Designing a minibinder against a GIY-YIG domain protein

The target, a GIY-YIG domain-containing protein from Bacteroidaceae: MDILKKPVKMNHILSDFLSDTCNSLENLRRNNVYKEFYYHIKCENLEDFLSKDITQSVQYQNLLQDLMQIKGPVLYWYEITSSHSNNDIIRALKEYKQKRQRVTPVIYKNYNRRTNILYVGKCKENFWGRVMQHLGYYKTPTTQGLQLFHWAKELRLEVRLNALEFASDMKDIMPVIELFFAKQLQPLVGRHT

The starting binder, 63 residues long: MTKKERKKFYKKKYKEAKDKLKSNDFPGNKEIARFRVKKIAEAAKYRIKHPDEFTFNEADFPL

The predicted pose of the binder on its target:
């Protein structure tokens, strides 16, 4: 008669995960987010920081200072504030994607034609750097970024960046929060739905 | 530009970026400048292995 082996450490691991996650969520519920951040972007005013040093731009110094104060994990979304139709936005982004120069957000065939949310994302750390990627100031190997300078400048798109800074204990939960917000906000582009 | 030439360019940019990171001699805000160079290095390294995935543009790797 074989005696079933005792459960391995998986039950202990699951229990620790549940305890830590519940504590983090309760702390969020009691204490709320650390910071709310909002910034309006007229893409026609974006500069080509591939050839210029953004740290010496008078136009962006205050933005960079404010963004660098955000230390913790962030949930963020870009709201479309100009009068462009979603079809025109998608057409402009598709034309840029055909150049195959940078990794940009996925466009689904059935994209939401009525949403006013362009993109939803999260960032565990260095949110200022993630914003610079979305603005178009650097590329990554495989991570999608809006790259606004490279296609939205000519379109004269306008967006508002909205961000919520969470406590550091929320870092590993951010993907779940991002998925929930993406389901609620129905962003025009991006792979998380 | 041939695949070999593109890979050689990316290898050169990767080495230049790594050398710049080791020297750690950045004007202005060092955190921002260093981060940008680190991202250039990561992109160059990826493209050595995937030289056909992206359209070649020399201006995309400023150091």
């Amino acid at each position: 008669m074989d005696i079933l082996k005792k459960p391995v450490k998986m039950n202990h691991i699951l229990s620790d995960f549940l305890s830590d996650t519940c504590n983090s969520l309760e702390n969020l519920r009691r204490n709320n987010v650390y910071k709310e951040f909002y910034y309006h972007i007229k893409c026609e005013n974006l500069e080509d920081f591939l050839s210029k040093d953004i740290t010496q731009s008078v136009q962006y110094q205050n933005l960079l200072q404010d963004l660098m104060q955000i230390k913790g994990p962030v949930l963020y979304w870009y709201e479309i504030t100009s009068s462009h139709s979603n079809n025109d936005i998608i057409r402009a982004l598709k034309e840029y994607k055909q150049k195959r120069q940078r990794v940009t957000p996925v466009i689904y065939k059935n994209y939401n034609r009525r949403t006013n949310i362009l993109y939803v994302g999260k960032c565990k750390e260095n949110f200022w750097g993630r914003v610079m990627q979305h603005l178009g100031y650097y590329k990554t190997p495989t991570t999608q970024g809006l790259q606004l300078f490279h296609w939205a400048k000519e379109l004269r798109l306008e967006v508002r960046l909205n961000a919520l800074e969470f406590a550091s204990d929320m870092k590993d939960i951010m993907p779940v929060i991002e998925l929930f917000f993406a389901k609620q906000l129905q962003p025009l582009v991006g792979r998380h739905t | 530009m041939t695949k070999k030439e593109r890979k050689k360019f990316y290898k050169k940019k990767y080495k230049e970026a790594k050398d710049k990171l080791k020297s750690n001699d950045f004007p202005g805000n060092k955190e921002i400048a260093r981060f940008r160079v680190k991202k250039i290095a990561e992109a160059a390294k990826y493209r050595i292995k995937h030289p056909d995935e992206f359209t070649f543009n020399e201006a995309d790797f400023p150091l």

The target site combines a largely hydrophobic helical patch (T55, L64, M68, W128) with two loops, K99 to V103 and Y137 to T142, both carrying positive charge. The binder lays its second helix across the patch and the latter loop, while its C-terminal loop runs along K99 to V103.

Every structure and binding outcome here is a computer prediction, with no laboratory measurement behind it. Each trial makes one mutation in the incumbent, the best binder so far, and is judged against it.

Trial 1. The mutation is F to D at position 54, in the binder's C-terminal loop, where the ring rests on target Q101, R102 and V103. The predicted effect is strongly negative. The variant cannot be placed reliably on the target. Even with target R102 nearby, a small carboxylate is probably a poor substitute for a broad nonpolar surface.

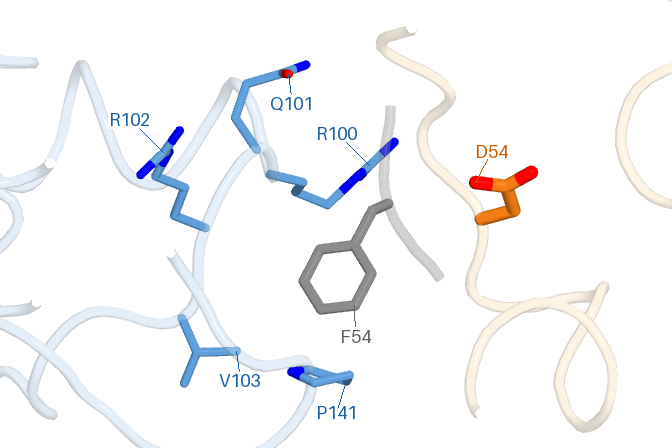
F to D at position 54 beside target R100 to V103 and P141, with the old side chain gray, the new one orange and target residues blue. Here and below, any dashes link polar atoms that lie close in one sampled model; the discussion ignores those that don't recur across predictions.

Trial 2. Next is E to I at position 42, a residue of the second helix that only grazes target P141. The variant is expected to be a much weaker binder, and its position on the target becomes uncertain. So faint an original contact does not explain the loss.

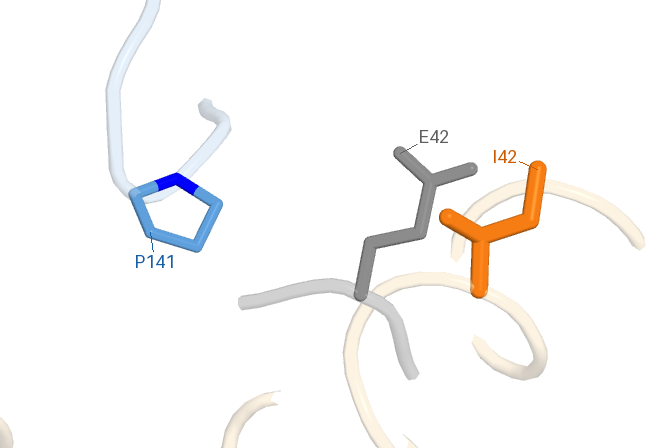
E to I at position 42, near target P141.

Trial 3. K to I at position 39 replaces a helix lysine that lies against target Y138. The predicted effect is negative, with no dependable bound arrangement. Shorter, branched isoleucine may lack the reach or the charge that suits this position.

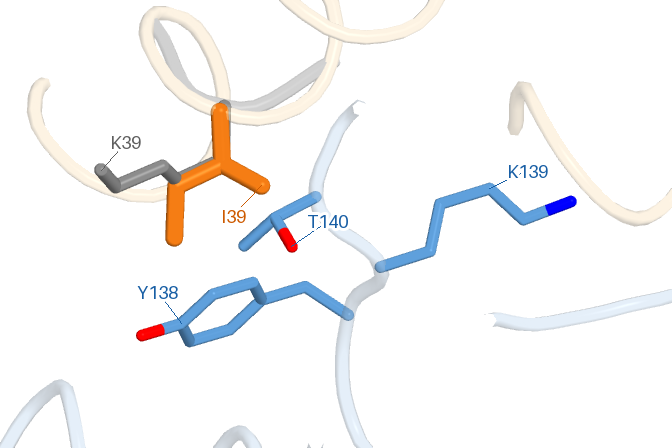
K to I at position 39, overlaid on the earlier design's pose, with target Y138, K139 and T140.

Trial 4. The mutation E to N at position 31 alters a helix residue that leans on target M68 and W128. A weaker binder is expected. Asparagine hardly reaches either residue, suggesting that glutamate's extra methylene supplies useful packing, though its charge is lost too.

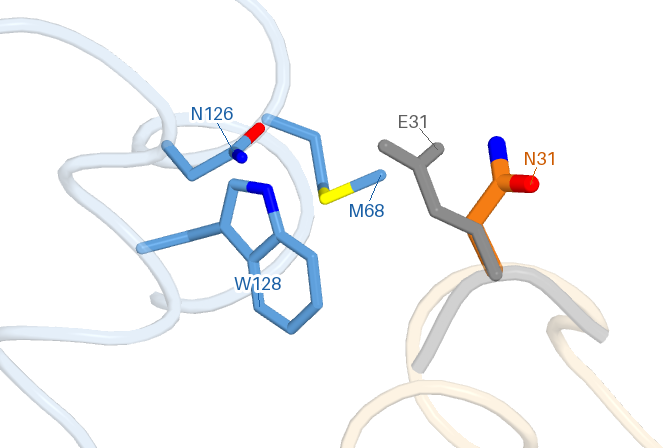
E to N at position 31, with target M68, N126 and W128.

Trial 5. F to W at position 54 enlarges the ring that sits on target Q101, R102 and V103. The predicted effect is negative, though less severe than with aspartate. No trustworthy complex emerges. Aromatic character alone seems insufficient, perhaps because the indole is too bulky for this spot.

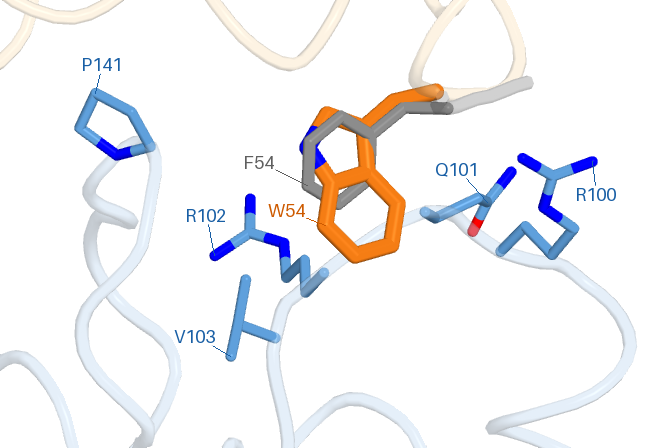
F to W at position 54, with target R100 to V103 and P141.

Trial 6. This trial makes E to Y at position 53, a loop residue whose backbone hydrogen-bonds to target R100. The result is expected to be a weaker binder, and its docking is unresolved. Tyrosine has the same backbone groups, so that bond offers no direct explanation; losing negative charge beside a basic loop may matter.

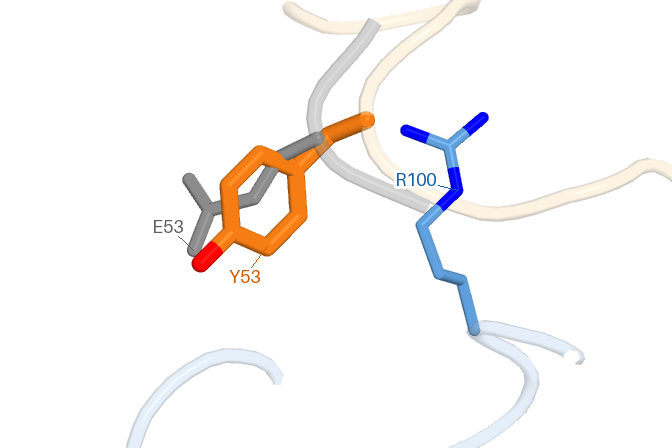
E to Y at position 53, beside target R100.

Trial 7. I to M at position 32 changes the helix residue nestled among target T55, L64, M68 and W128. The predicted effect is positive, and the variant becomes the incumbent. Methionine keeps the same partners, while binder D60 gains a backbone hydrogen bond to target K139. A flexible, unbranched side chain probably fits the patch better and lets the rest of the binder settle.

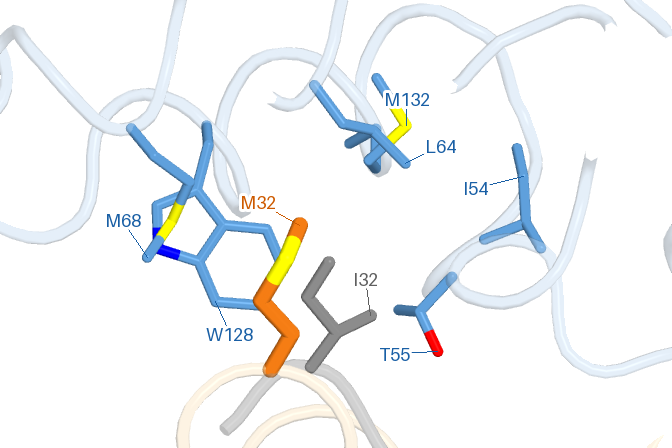
I to M at position 32, among target I54, T55, L64, M68, W128 and M132.

Trial 8. The mutation is R to K at position 36, where the helix arginine contacts target Y138. This variant is expected to be a weaker binder, so the incumbent stays. Lysine leaves the tyrosine and only brushes target K52. In this version of the complex, it apparently fails to replace the packing that arginine provides.

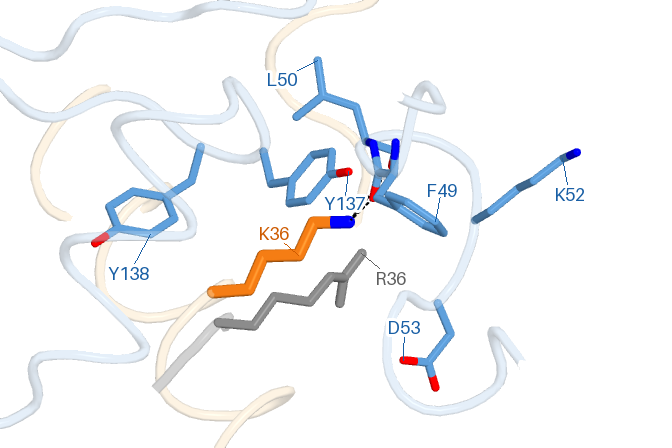
R to K at position 36, with target L50, K52, Y137 and Y138.

Trial 9. N to W at position 29 modifies the loop just before the second helix, where asparagine scarcely meets target M68. Here the predicted effect is negative. Tryptophan does make contact, with target T55 and Q65, but these polar partners may repay a large hydrophobic ring poorly. Added contact need not improve a design.

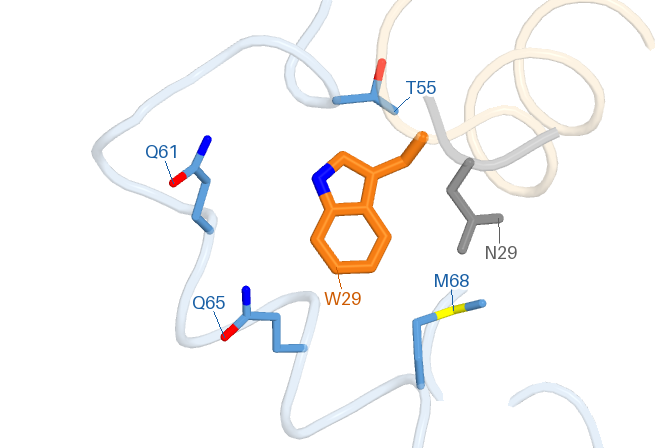
N to W at position 29, with target T55, Q61, Q65 and M68.

Trial 10. A to D at position 43 puts a charge where the helix alanine touches target K139. The predicted effect is neutral, and the mutation is not kept. Aspartate forms a salt bridge with K139, and binder F54 reaches target P141. However, binder R47 loses its hydrogen bond to the backbone of target Q101, and binder D60 its backbone bond to K139. The gains and losses plausibly cancel.

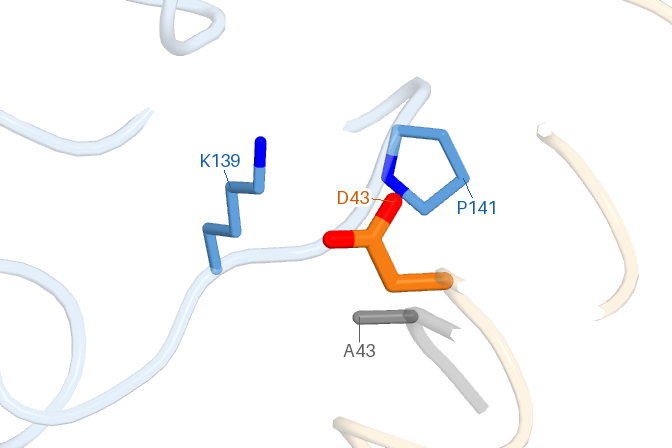
A to D at position 43, with target K139 and P141.

Trial 11. With F to I at position 54, an aliphatic side chain replaces the ring lying on target Q101, R102 and V103. The variant is expected to be a far weaker binder and has no convincing placement. Taken with aspartate and tryptophan, this suggests that the site needs a flat ring of phenylalanine's size, and that hydrophobicity alone will not do.

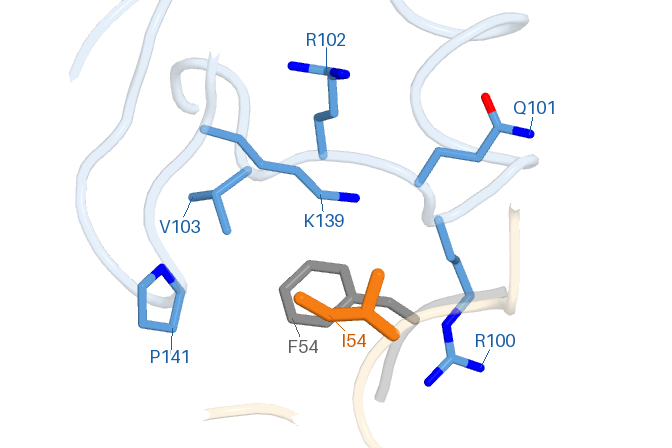
F to I at position 54, with target R100 to V103, K139 and P141.

Trial 12. Y to V at position 46 shortens the helix residue that covers target P141 and T142. The predicted effect is large and negative, leaving the binding geometry uncertain. Aromatic rings stack well against proline, and valine is probably too short to provide a comparable surface.

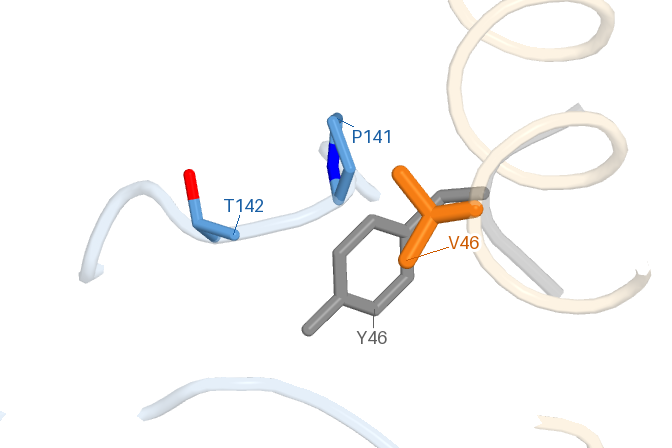
Y to V at position 46, beside target P141 and T142.

Trial 13. Y to P at position 46 replaces the same tyrosine over target P141 and T142. A much weaker binder is expected, again without a credible docked structure. Loss of the aromatic ring is the likely cause shared with valine, and proline may also distort the helix.

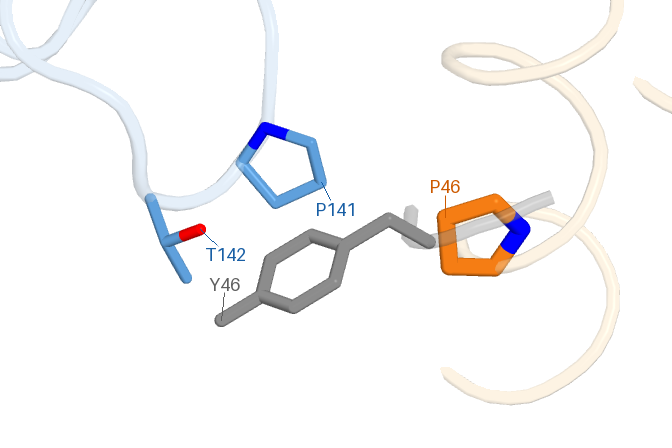
Y to P at position 46, beside target P141 and T142.

Trial 14. D to E at position 60 lengthens an acid in the C-terminal loop. The aspartate forms salt bridges with target R102 and K139, and also packs against K139 and makes a backbone hydrogen bond to it. The variant is expected to be a stronger binder and takes over as incumbent. Glutamate preserves the salt bridges and hydrogen bond, and its packing shifts to target Q101 and R102. Binder N57 also comes against Q101. The extra methylene likely improves packing without sacrificing the charge pairing.

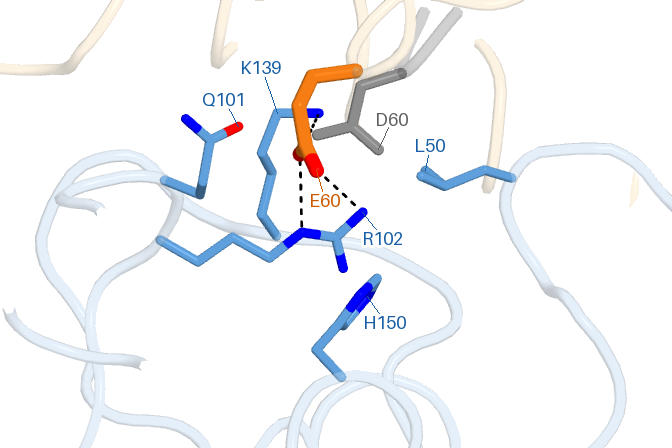
D to E at position 60, with target Q101, R102 and K139.

Trial 15. R to K at position 36 is tried on the incumbent carrying M32 and E60, in which the arginine lies against target Y137. The predicted effect is positive, and the mutation is carried forward. Lysine contacts both Y137 and Y138, and binder M32 gains a backbone hydrogen bond to target Y138. The only sequence difference from trial 8 is E60, which may seat the binder so that the slimmer lysine fits against the tyrosines.

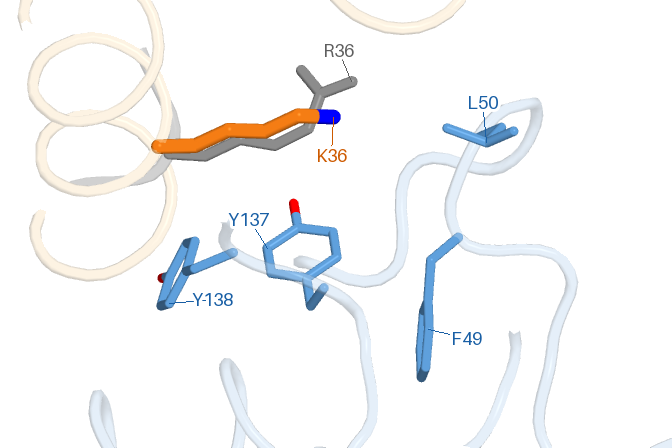
R to K at position 36, with target F49, L50, Y137 and Y138.

Trial 16. A to D at position 43, where alanine still touches target K139, is now made alongside M32, K36 and E60. This design is expected to be a stronger binder, making it the new incumbent. Aspartate pairs with K139 and rests on target P141. Binder K39, F54 and E60 gain packing on target T140, P141 and K139, respectively, while binder E42, F54 and F61 lose theirs on P141, Q101 and K139. Unlike in trial 10, the hydrogen bonds from binder positions 47 and 60 survive, which may let the salt bridge pay off.

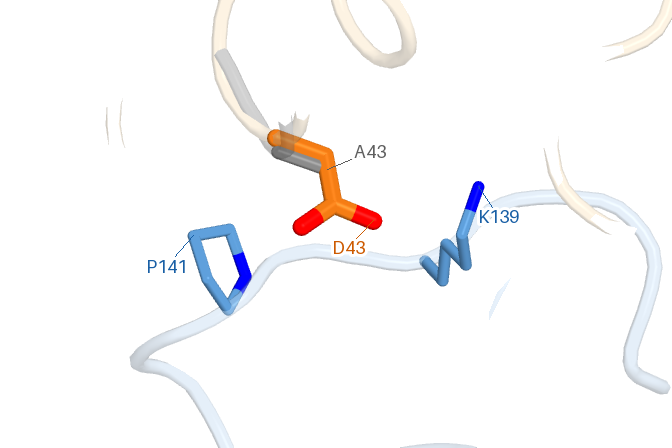
A to D at position 43, with target K139 and P141.

Trial 17. K to R at position 39 exchanges the helix lysine, now lying on target T140, for another basic residue. Predicted binding is essentially unchanged, and the incumbent remains. Arginine keeps the T140 contact, and binder F54 regains target Q101. Given the earlier isoleucine result, a long, positively charged side chain seems to suit this position.

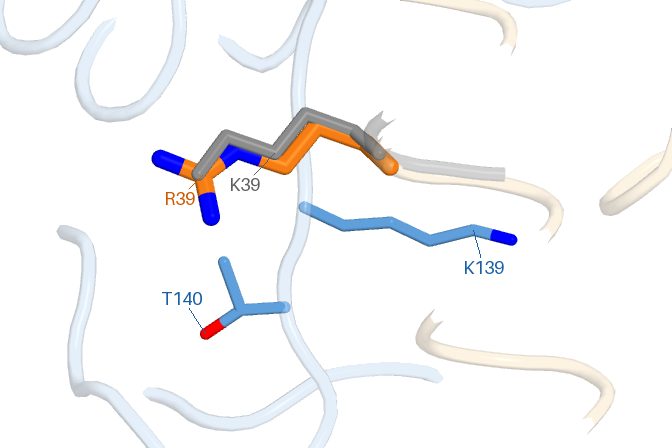
K to R at position 39, with target K139 and T140.

The best design is that of trial 16, carrying M32, K36, D43 and E60. It is expected to be a much stronger binder than the starting design, and its interface is modelled with confidence.

Its sequence: MTKKERKKFYKKKYKEAKDKLKSNDFPGNKEMARFKVKKIAEDAKYRIKHPDEFTFNEAEFPL

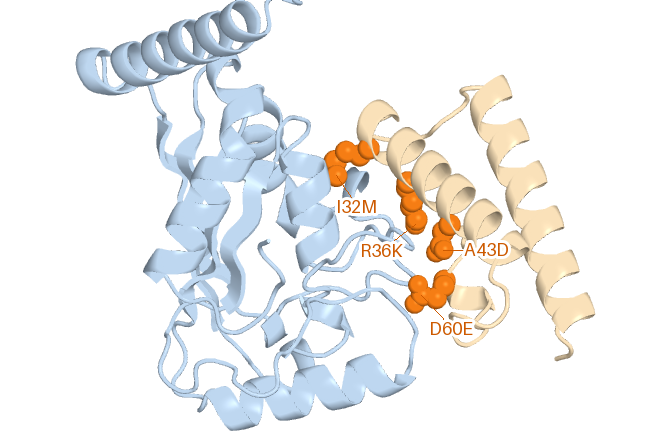
The whole final complex, with the target pale blue, the binder pale orange and the side chains that differ from the start as orange spheres.

For this target, the predictions favor phenylalanine at binder position 54, against target R102, V103 and P141, and tyrosine at 46, over target P141 and T142. On the hydrophobic patch they favor flexible methionine at 32, with E31 and the untested F35 against target W128. The basic loops suit acids: glutamate at 60 for target R102 and aspartate at 43 for target K139. Lysine or arginine serves at 39, and lysine at 36 meets the target's tyrosines. Hydrogen bonds from binder R47, D52, E53, T55 and N57 line target K99 to Q101.

The predictions argue against removing the ring at binder position 46 or 54, enlarging it at 54, shortening E31, or introducing isoleucine at 39 or 42, tryptophan at 29 or tyrosine at 53. They also favor judging mutations in context: K36 helps only once E60 is present, and D43 only in the design that has both.